Editing a minibinder against a universal stress protein

The target is a universal stress protein from Rhizobium leguminosarum.

Target sequence: MSVNFARGAPGDFARFIRNELVKPSPRRPASGFDSDQSSCGPDLLASLREEETFMFLNILIPTDGSALARSAVEKAVAFARDANATVTFVTVIEPFHVFSVDSEHLSNTREEYRRLADAQASQFLTDAENKARDQGVVSHTVKLESDEVHSAIIDTALNHDCDLIAMASHGRGGVGSLLLGSVTAKILSHSRIPVLVYR

Starting binder sequence: SAIEKYRRLIRSILDIEVYNRGEGGWRAVIRIVVENIIRRLEERADSDEEREFLKRAKEIREALEDGDDDKALELMEELA

The two are predicted to dock like this:
Amino acid sequence: MSVNFARGAPGDFARFIRNELVKPSPRRPASGFDSDQSSCGPDLLASLREEETFMFLNILIPTDGSALARSAVEKAVAFARDANATVTFVTVIEPFHVFSVDSEHLSNTREEYRRLADAQASQFLTDAENKARDQGVVSHTVKLESDEVHSAIIDTALNHDCDLIAMASHGRGGVGSLLLGSVTAKILSHSRIPVLVYR
Amino acid sequence: SAIEKYRRLIRSILDIEVYNRGEGGWRAVIRIVVENIIRRLEERADSDEEREFLKRAKEIREALEDGDDDKALELMEELA
Repeated sequence: MSVNFARGAPGDFARFIRNELVKPSPRRPASGFDSDQSSCGPDLLASLREEETFMFLNILIPTDGSALARSAVEKAVAFARDANATVTFVTVIEPFHVFSVDSEHLSNTREEYRRLADAQASQFLTDAENKARDQGVVSHTVKLESDEVHSAIIDTALNHDCDLIAMASHGRGGVGSLLLGSVTAKILSHSRIPVLVYR
Repeated sequence: SAIEKYRRLIRSILDIEVYNRGEGGWRAVIRIVVENIIRRLEERADSDEEREFLKRAKEIREALEDGDDDKALELMEELA
């Protein structure tokens, strides 16, 4: 299976954000001798790199309960385990929309939709939390409602200090879910945070 | 072992696509992982296996710095 990579330079913004998040106060190199009196700049940079104890801080993992999303959760959790990262799972509920002028009858249908969608989203998040727990990975969950799924995911990553987004994509045989594929494409176009896309 | 974990990290990157805003987002992820592996092994590599792994990780970093993405991927495949 060939690996498909996006063309271009590294994500400078995402790299900048990660460096700022792991930039501790200056201190001696890990080797124990401190000689920073006359070479402040290089010693500071070396000190910052030595203080870094993780490759990623927090990985955002969107899930919609699909088979591809569940597979991506499993892979992303294993990556987080090996990278010593925490994870944040997010599920976005789309609001109920209908073309109708009978808003009173649709109000009852809308409430039933929201109840079922909320219960389903909670189940997806519980299942993801269980996978993280089985691997010893600290996790948090976010459940939210939005018409703009890709924006909600990107904003959640920023609000929770995520430095990586890890999510499912459509492979060649996975052309079934247009919503998931569309969301992935928009995230890739708009995110300044690096994105891992699983096949 | 630490080496086995580092192999799994590299293998995980090879099994995915990494995208970011029309740039090679995979380069950002690979560079973060490789730099951290190099950092940790420089502090504590004691075995011939660890020193060889460190040498190979530095070759990957050099390929990325040279903009030779195909070489970097080839080296990662050999290391994983």

Nothing here comes from a binding experiment; every structure and effect is a computed prediction.

Mutant 1. We begin with Val18→Leu and Ile32→Leu in the binder, and predicted binding is weaker. Position 18, on strand 1, has no lasting contact with either side chain. On helix 2, Ile32 lies against the target's Met55 and Phe56, while leucine, which branches farther from the backbone, keeps only Phe56. The binder shifts, bringing its Tyr19 onto target Leu180. Either edit could be responsible, and we keep the parent sequence.

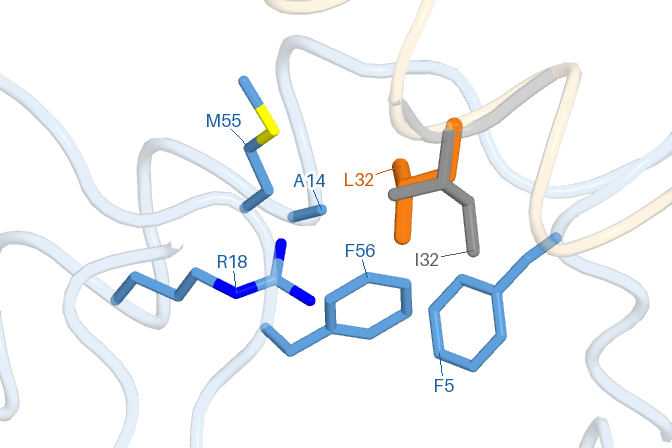
Ile32→Leu near target Met55 and Phe56, with the old binder laid onto the new pose, the old side chain gray, the new one orange and target residues blue. The close-ups each come from a single predicted structure, whose polar contacts are dashed; the discussion ignores those that don't recur across predictions.

Mutant 2. Arg8→Lys with Glu23→Asp scores far below the parent sequence. Arg8, on helix 1, forms a salt bridge with target Asp82, despite the like charge of target Arg81 nearby. Lysine still touches Asp82 but loses the bridge, perhaps because it lacks arginine's reach and broad charged tip. The loop edit at 23 gives up only a glancing contact with target Ala6. As the binder moves, its Ser12 also leaves target Phe79.

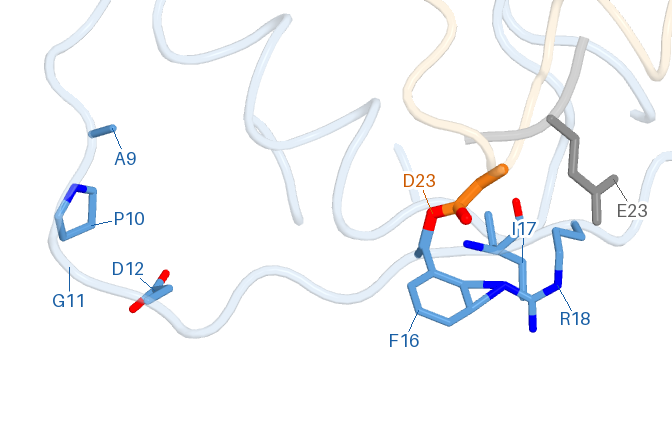
Glu23→Asp, with target Ala9, Pro10, Gly11, Asp12, Phe16, Ile17 and Arg18.

Mutant 3. With Ile16→Val and Gly24→Asp, the modelled interaction gets stronger. Ile16, in the loop just before strand 1, rests on target Leu196 and Tyr198. Valine keeps both and adds Val197, so the smaller side chain may sit more snugly against this target strand. Position 24, on helix 2, makes no consistent contact, though its edit could still matter. In the adjusted pose, binder Asn20 gains target Pro194 and binder Val29 loses target Leu196. Both edits enter the parent sequence.

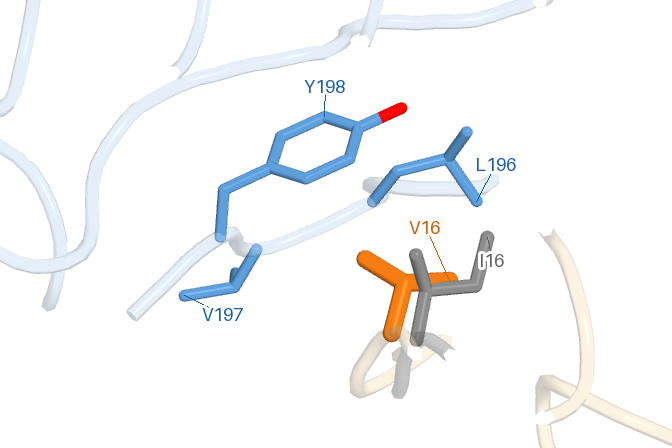
Ile16→Val beside target Leu196, Val197 and Tyr198.

Mutant 4. Next come Lys5→Asp, Arg8→Phe, Ser12→Ala and Glu17→Ala, together predicted to be very harmful. The model cannot place this binder with confidence, so we have only the old contacts. On helix 1, Lys5 and Arg8 meet target Asp82, and Ser12 meets target Phe79. On strand 1, Glu17 forms a salt bridge with target Arg199. Removing both positive charges by Asp82 and adding a negative one is a plausible cause.

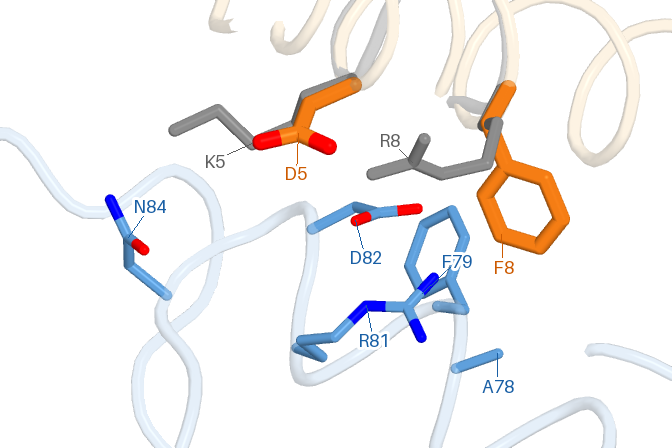
Arg8→Phe and Lys5→Asp, laid onto the earlier pose near target Phe79, Arg81 and Asp82.

Mutant 5. The pair Val16→Phe and Arg21→Ile is inferior by the score. Phenylalanine keeps valine's contacts and reaches target Lys75 and Ala76 as well. Loop residue Arg21 only grazes the target from Ser189 to Arg192, whereas isoleucine settles on target Leu188. Binder Asp15 even gains a salt bridge with target Lys75. But the binder's Tyr6 and Arg40 both come off target Met55, so the added bulk may buy local contacts at a cost elsewhere.

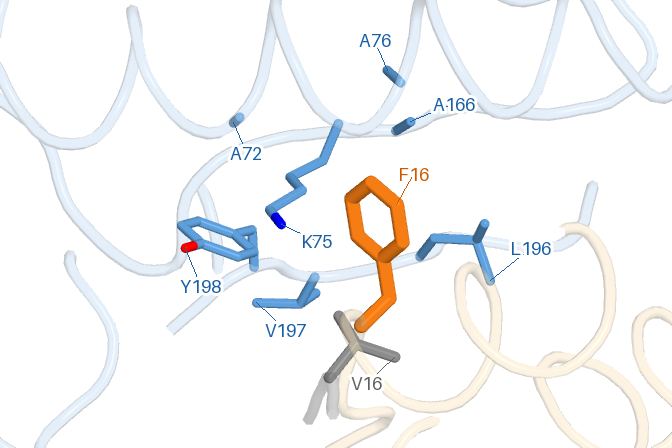
Val16→Phe among target Lys75, Ala76, Leu196, Val197 and Tyr198.

Mutant 6. Leu9→Phe and Glu17→Asn make predicted binding much weaker. Leu9, on helix 1, nestles among target Met55, Phe79, Asp82 and Ala83, and phenylalanine touches the same residues. Asn17 keeps the backbone hydrogen bond to target Val197 but, being neutral, cannot form the salt bridge to Arg199. The pose shifts, and binder Tyr19 loses its backbone bond to target Val195. The larger ring may be disturbing the strand pairing from a distance, though we cannot separate the edits.

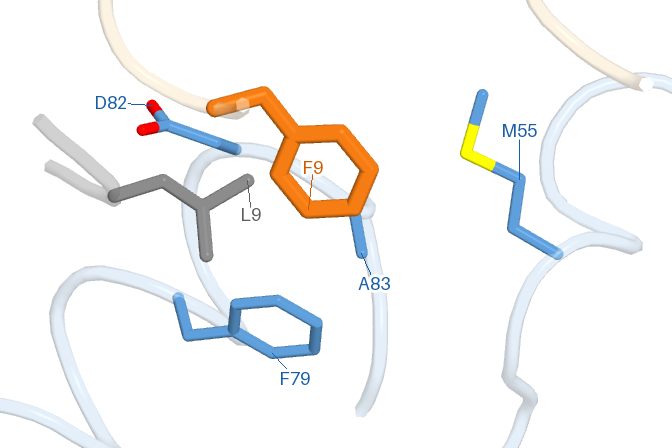
Leu9→Phe with target Met55, Phe79, Asp82 and Ala83.

Mutant 7. Now we take Lys5→Tyr with Val16→Ile, and the design scores far below the parent sequence. Lys5 lies against target Asp82; tyrosine, with no positive charge, merely brushes it and Asn84. Restoring isoleucine at 16 drops the contact with target Val197, and the binder's Tyr19 loses its backbone bond to target Val195. This fits a preference for valine, although the lost lysine may contribute too.

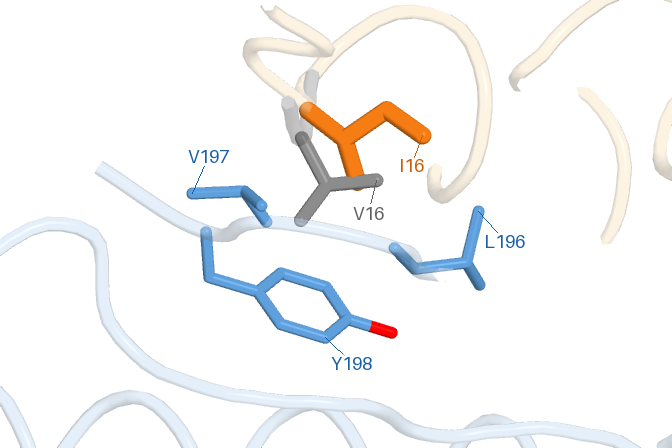
Val16→Ile by target Leu196, Val197 and Tyr198, with the old binder laid onto the new pose.

Mutant 8. When Arg8→Met, Leu9→Ser, Val16→Leu and Arg40→His are combined, the modelled interaction gets far weaker. Met8 has no stable contact to replace the bridge to target Asp82. Ser9 trades leucine's hydrophobic packing for hydrogen bonds to target Arg81 and Asp82. On helix 2, His40 loses arginine's hold on target Met55 and the Thr53 backbone. Leu16 still meets the same target strand, but the binder adopts a different pose, probably because so much of its helical grip is gone.

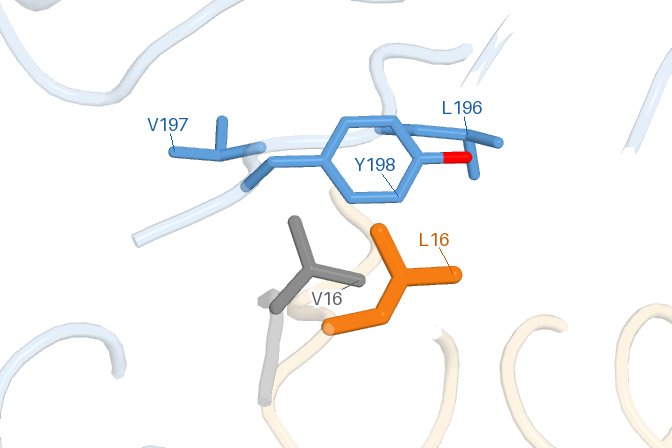
Val16→Leu by target Leu196, Val197 and Tyr198, with the old binder laid onto the new pose.

Mutant 9. Asn36→Ala and Arg56→Lys are predicted to be harmless, scoring about level with the parent sequence. Asn36, on helix 2, leans on target Met55, and alanine does the same while also touching target Thr53. The amide therefore seems dispensable. Binder position 56, on helix 3, has no regular contact before or after. With no clear gain, neither edit is carried forward.

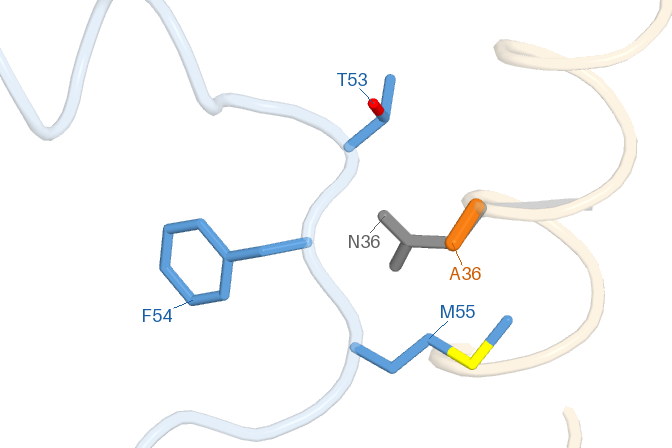
Asn36→Ala near target Thr53, Phe54 and Met55, with the old binder laid onto the new pose.

Mutant 10. For Glu17→Val with Arg39→Thr, predicted binding is weaker. Val17 keeps neither the salt bridge to target Arg199 nor the backbone bond to Val197. Valine has the same backbone groups, so that second loss presumably reflects the accompanying shift in pose. On helix 2, Arg39 rests on target Thr53, while the shorter threonine only skims target Arg15. Both edits give up contacts, and either may matter.

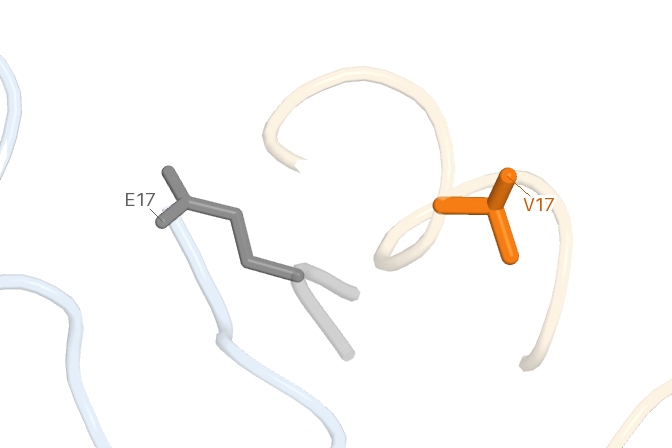
Glu17→Val, with the old binder laid onto the new pose and no target residue close enough to draw.

Mutant 11. Ile13→Tyr plus Ile32→Val comes out inferior by the score. On helix 1, Ile13 hardly reaches target Phe79; tyrosine lies against it and Tyr198, and hydrogen bonds to the latter. Val32 keeps target Phe56 and adds Phe79, Asp82 and Ala83. These look like gains, but they belong to a different pose, and the local contacts do not explain the decline.

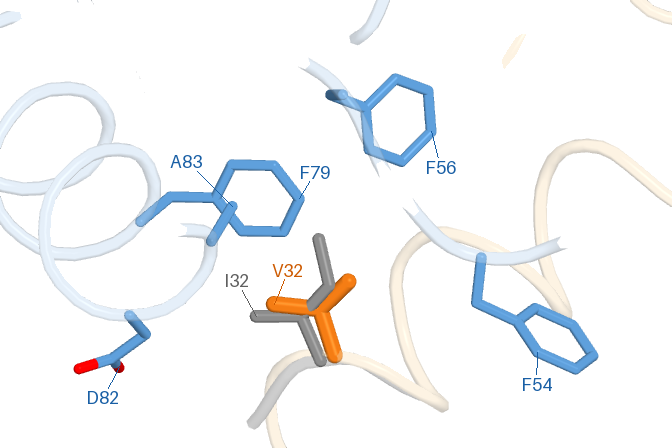
Ile32→Val with target Phe56, Phe79, Asp82 and Ala83, the old binder laid onto the new pose.

Mutant 12. The set Leu9→Tyr, Arg21→Gln, Val29→Asp and Asn36→Val is predicted to be severely harmful. No reliable pose emerges. In the parent sequence, Leu9 occupies the patch by target Met55 and Phe79, Val29 on helix 2 touches target Phe56, Asn36 touches Met55, and Arg21 makes only light contact. A bulky ring at 9 and a charge facing Phe56 are reasonable suspects, though neither is tested alone.

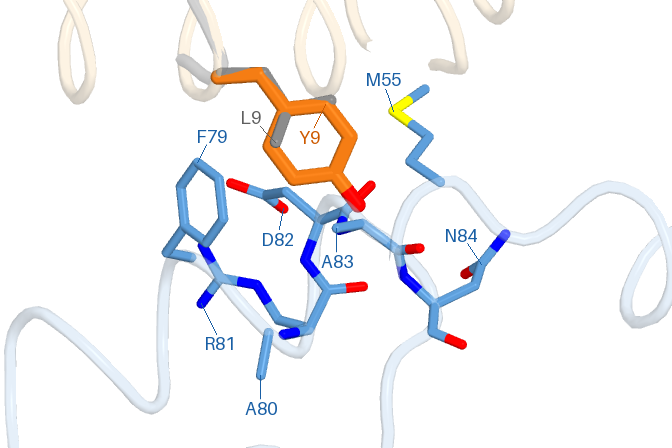
Leu9→Tyr, laid onto the earlier pose among target Met55, Phe79, Asp82 and Ala83.

Mutant 13. With Tyr6→Phe, Glu17→Tyr, Val33→Gln and Arg40→Glu, the design scores far lower. Its placement is too uncertain to give new contacts. Tyr6 on helix 1, and Val33 and Arg40 on helix 2, all surround target Met55 in the parent sequence. Changing them together, with a polar group replacing valine, may spoil that enclosure. Tyr17 also lacks the charge to pair with target Arg199.

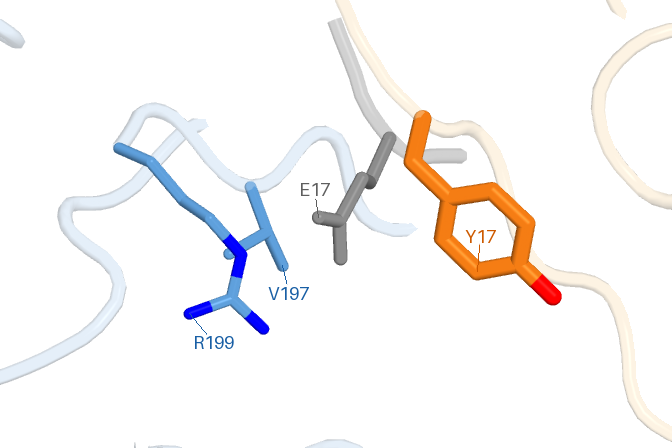
Glu17→Tyr, laid onto the earlier pose beside target Val197 and Arg199.

Mutant 14. We turn to Lys5→Leu and Val33→Ala, and the modelled interaction gets much weaker. Leucine still touches target Asp82 but offers that acid no opposite charge. Alanine is short enough that it scarcely reaches target Met55, where valine made proper contact. The pose shifts, and both electrostatics and hydrophobic packing may have suffered.

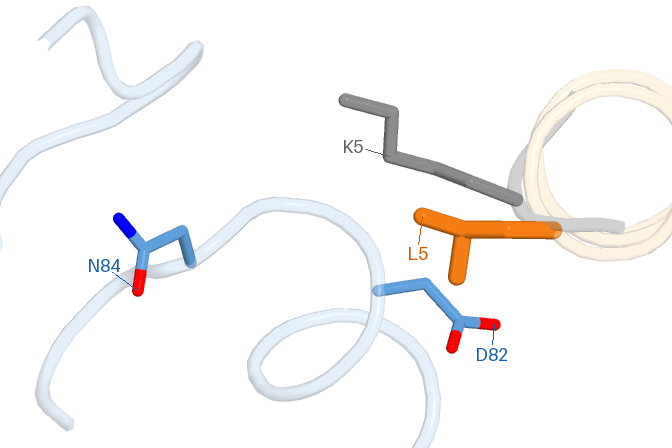
Lys5→Leu next to target Asp82 and Asn84.

Mutant 15. Arg21→Asn together with Asn36→Ile gives weaker predicted binding. Asn21 replaces a fleeting contact with a backbone hydrogen bond to target Ser191, and binder Gly22 gains one to target Leu188. Ile36, however, leaves target Met55 and only grazes Leu57 and Ala83. The binder's Tyr6 and Leu9 lose Met55 too. Uncovering that methionine may cost more than the new loop bonds return.

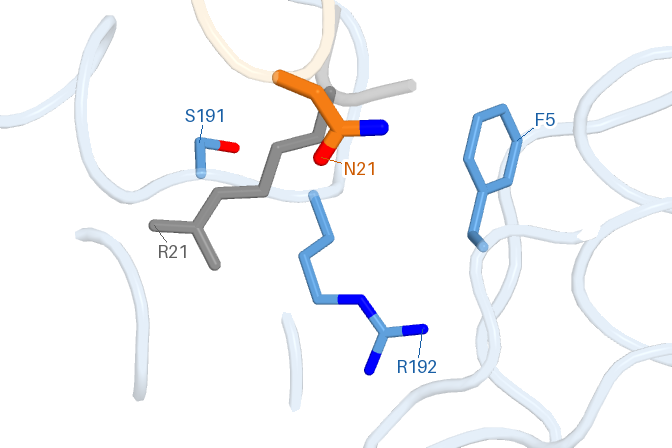
Arg21→Asn near target Phe5, Ser191 and Arg192, with the old binder laid onto the new pose.

Mutant 16. Ser12→Gly, Glu17→Arg, Ile32→Val and Arg40→Asp leave predicted binding about unchanged. Gly12 loses target Phe79, Arg17 loses Val197 and Arg199, and Asp40 loses Thr53 and Met55. The binder resettles, however. Val32 covers target Met55 as well as Phe56, binder Ile13 takes over Phe79, binder Tyr19 meets Arg199, and binder Asn20 bonds to the Val197 backbone. These replacements may offset the losses, so the Glu17 salt bridge is evidently not essential. The parent sequence stays.

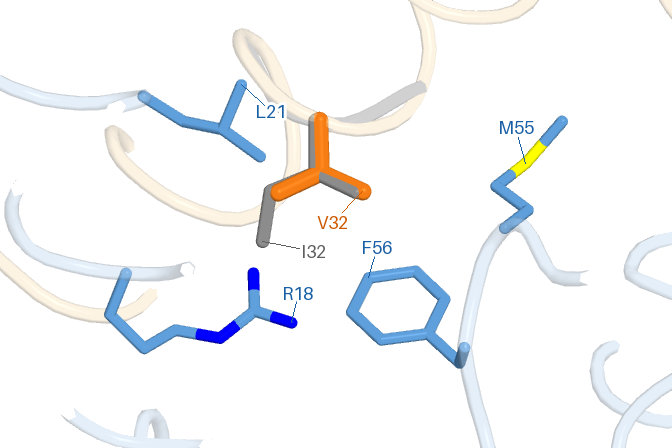
Ile32→Val near target Arg18, Leu21, Met55 and Phe56, with the old binder laid onto the new pose.

Mutant 17. Tyr19→Gly, Gly22→Asp, Glu23→Gly and Ala28→Ile yield a design that is superior by the score. On strand 1, Gly19 gives up tyrosine's packing on target Leu188 and Val197 but keeps the backbone bond to Val195. In the following loop, Asp22 lightly touches target Arg192, and position 23 remains out of contact. Ile28, on helix 2, reaches target Pro194, which alanine does not in the parent sequence. Binder Asn20 and Arg21 now hydrogen bond to the backbone of target Arg192 and Leu188, respectively. Removing the ring may let the loop approach, but the credit is shared, and all four edits join the parent sequence.

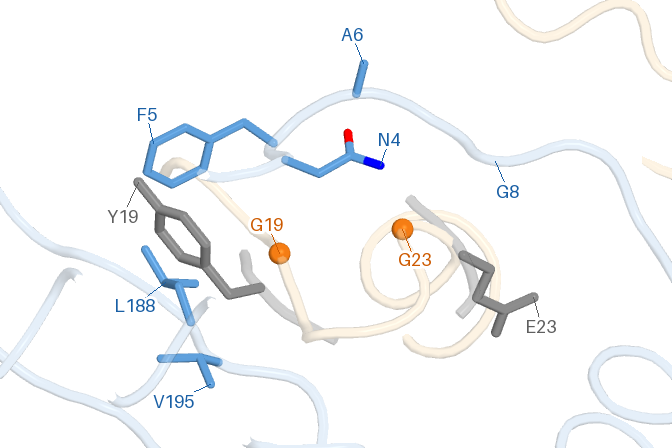
Tyr19→Gly and Glu23→Gly with target Phe5, Ala6, Leu188 and Val195, the old binder laid onto the new pose.

Mutant 18. Leu9→Trp, Val16→Met, Trp26→Glu and Arg40→Leu are predicted to be strongly harmful. Trp9 keeps target Asp82 and Ala83 but loses Met55 and Phe79, suggesting that it is too large for leucine's place. Met16 loses target Val197, and Leu40 loses both Met55 and the hydrogen bond to Thr53. Position 26, on helix 2, has no persistent contact either way. As the binder shifts, its Lys5 leaves target Asp82 and its Tyr6 leaves Met55.

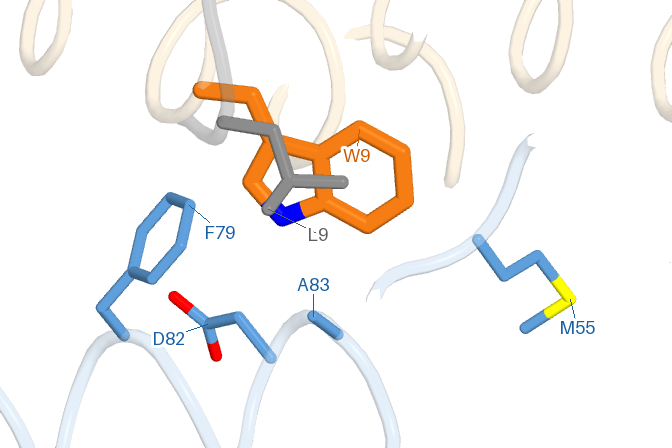
Leu9→Trp with target Met55, Phe79, Asp82 and Ala83.

The best design overall is mutant 17, which carries Ile16→Val, Tyr19→Gly, Gly22→Asp, Glu23→Gly, Gly24→Asp and Ala28→Ile. It scores far above the start, and its interface is predicted with confidence.

Final binder sequence: SAIEKYRRLIRSILDVEVGNRDGDGWRIVIRIVVENIIRRLEERADSDEEREFLKRAKEIREALEDGDDDKALELMEELA

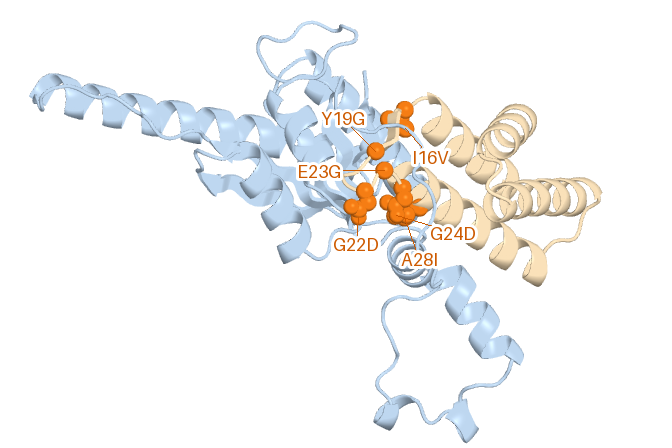
The whole final complex, with the target pale blue, the binder pale orange and side chains that differ from the start as orange spheres.

So what does this target want? Since the edits come in groups, the advice on single positions is inference. The predictions favor hydrophobic cover for target Met55, Phe56 and Phe79, supplied by the binder's Tyr6, Leu9, Val29, Ile32 and Val33. Position 9 appears to need a medium aliphatic side chain, as every mutant with a ring or serine there scores far lower. Position 36 tolerates alanine.

Along the target strand from Val195 to Tyr198, the predictions favor close backbone pairing through binder positions 17 and 19, with a compact valine at 16. Glycine at 19 and isoleucine at 28, against target Pro194, accompany a loop that bonds to the target's backbone at Leu188, Ser191 and Arg192.

Around these patches, they favor the binder's Lys5 and Arg8 facing target Asp82. Binder Glu17 pairs with target Arg199 and binder Arg40 with target Thr53, though both can be replaced when other contacts compensate. In the final model, binder Glu43 and Arg44 add salt bridges to target Arg49 and Glu50, untested by any edit. The changes to avoid are extra bulk at 9 or 16, loss of positive charge near Asp82, and new contacts that come at the price of uncovering Met55.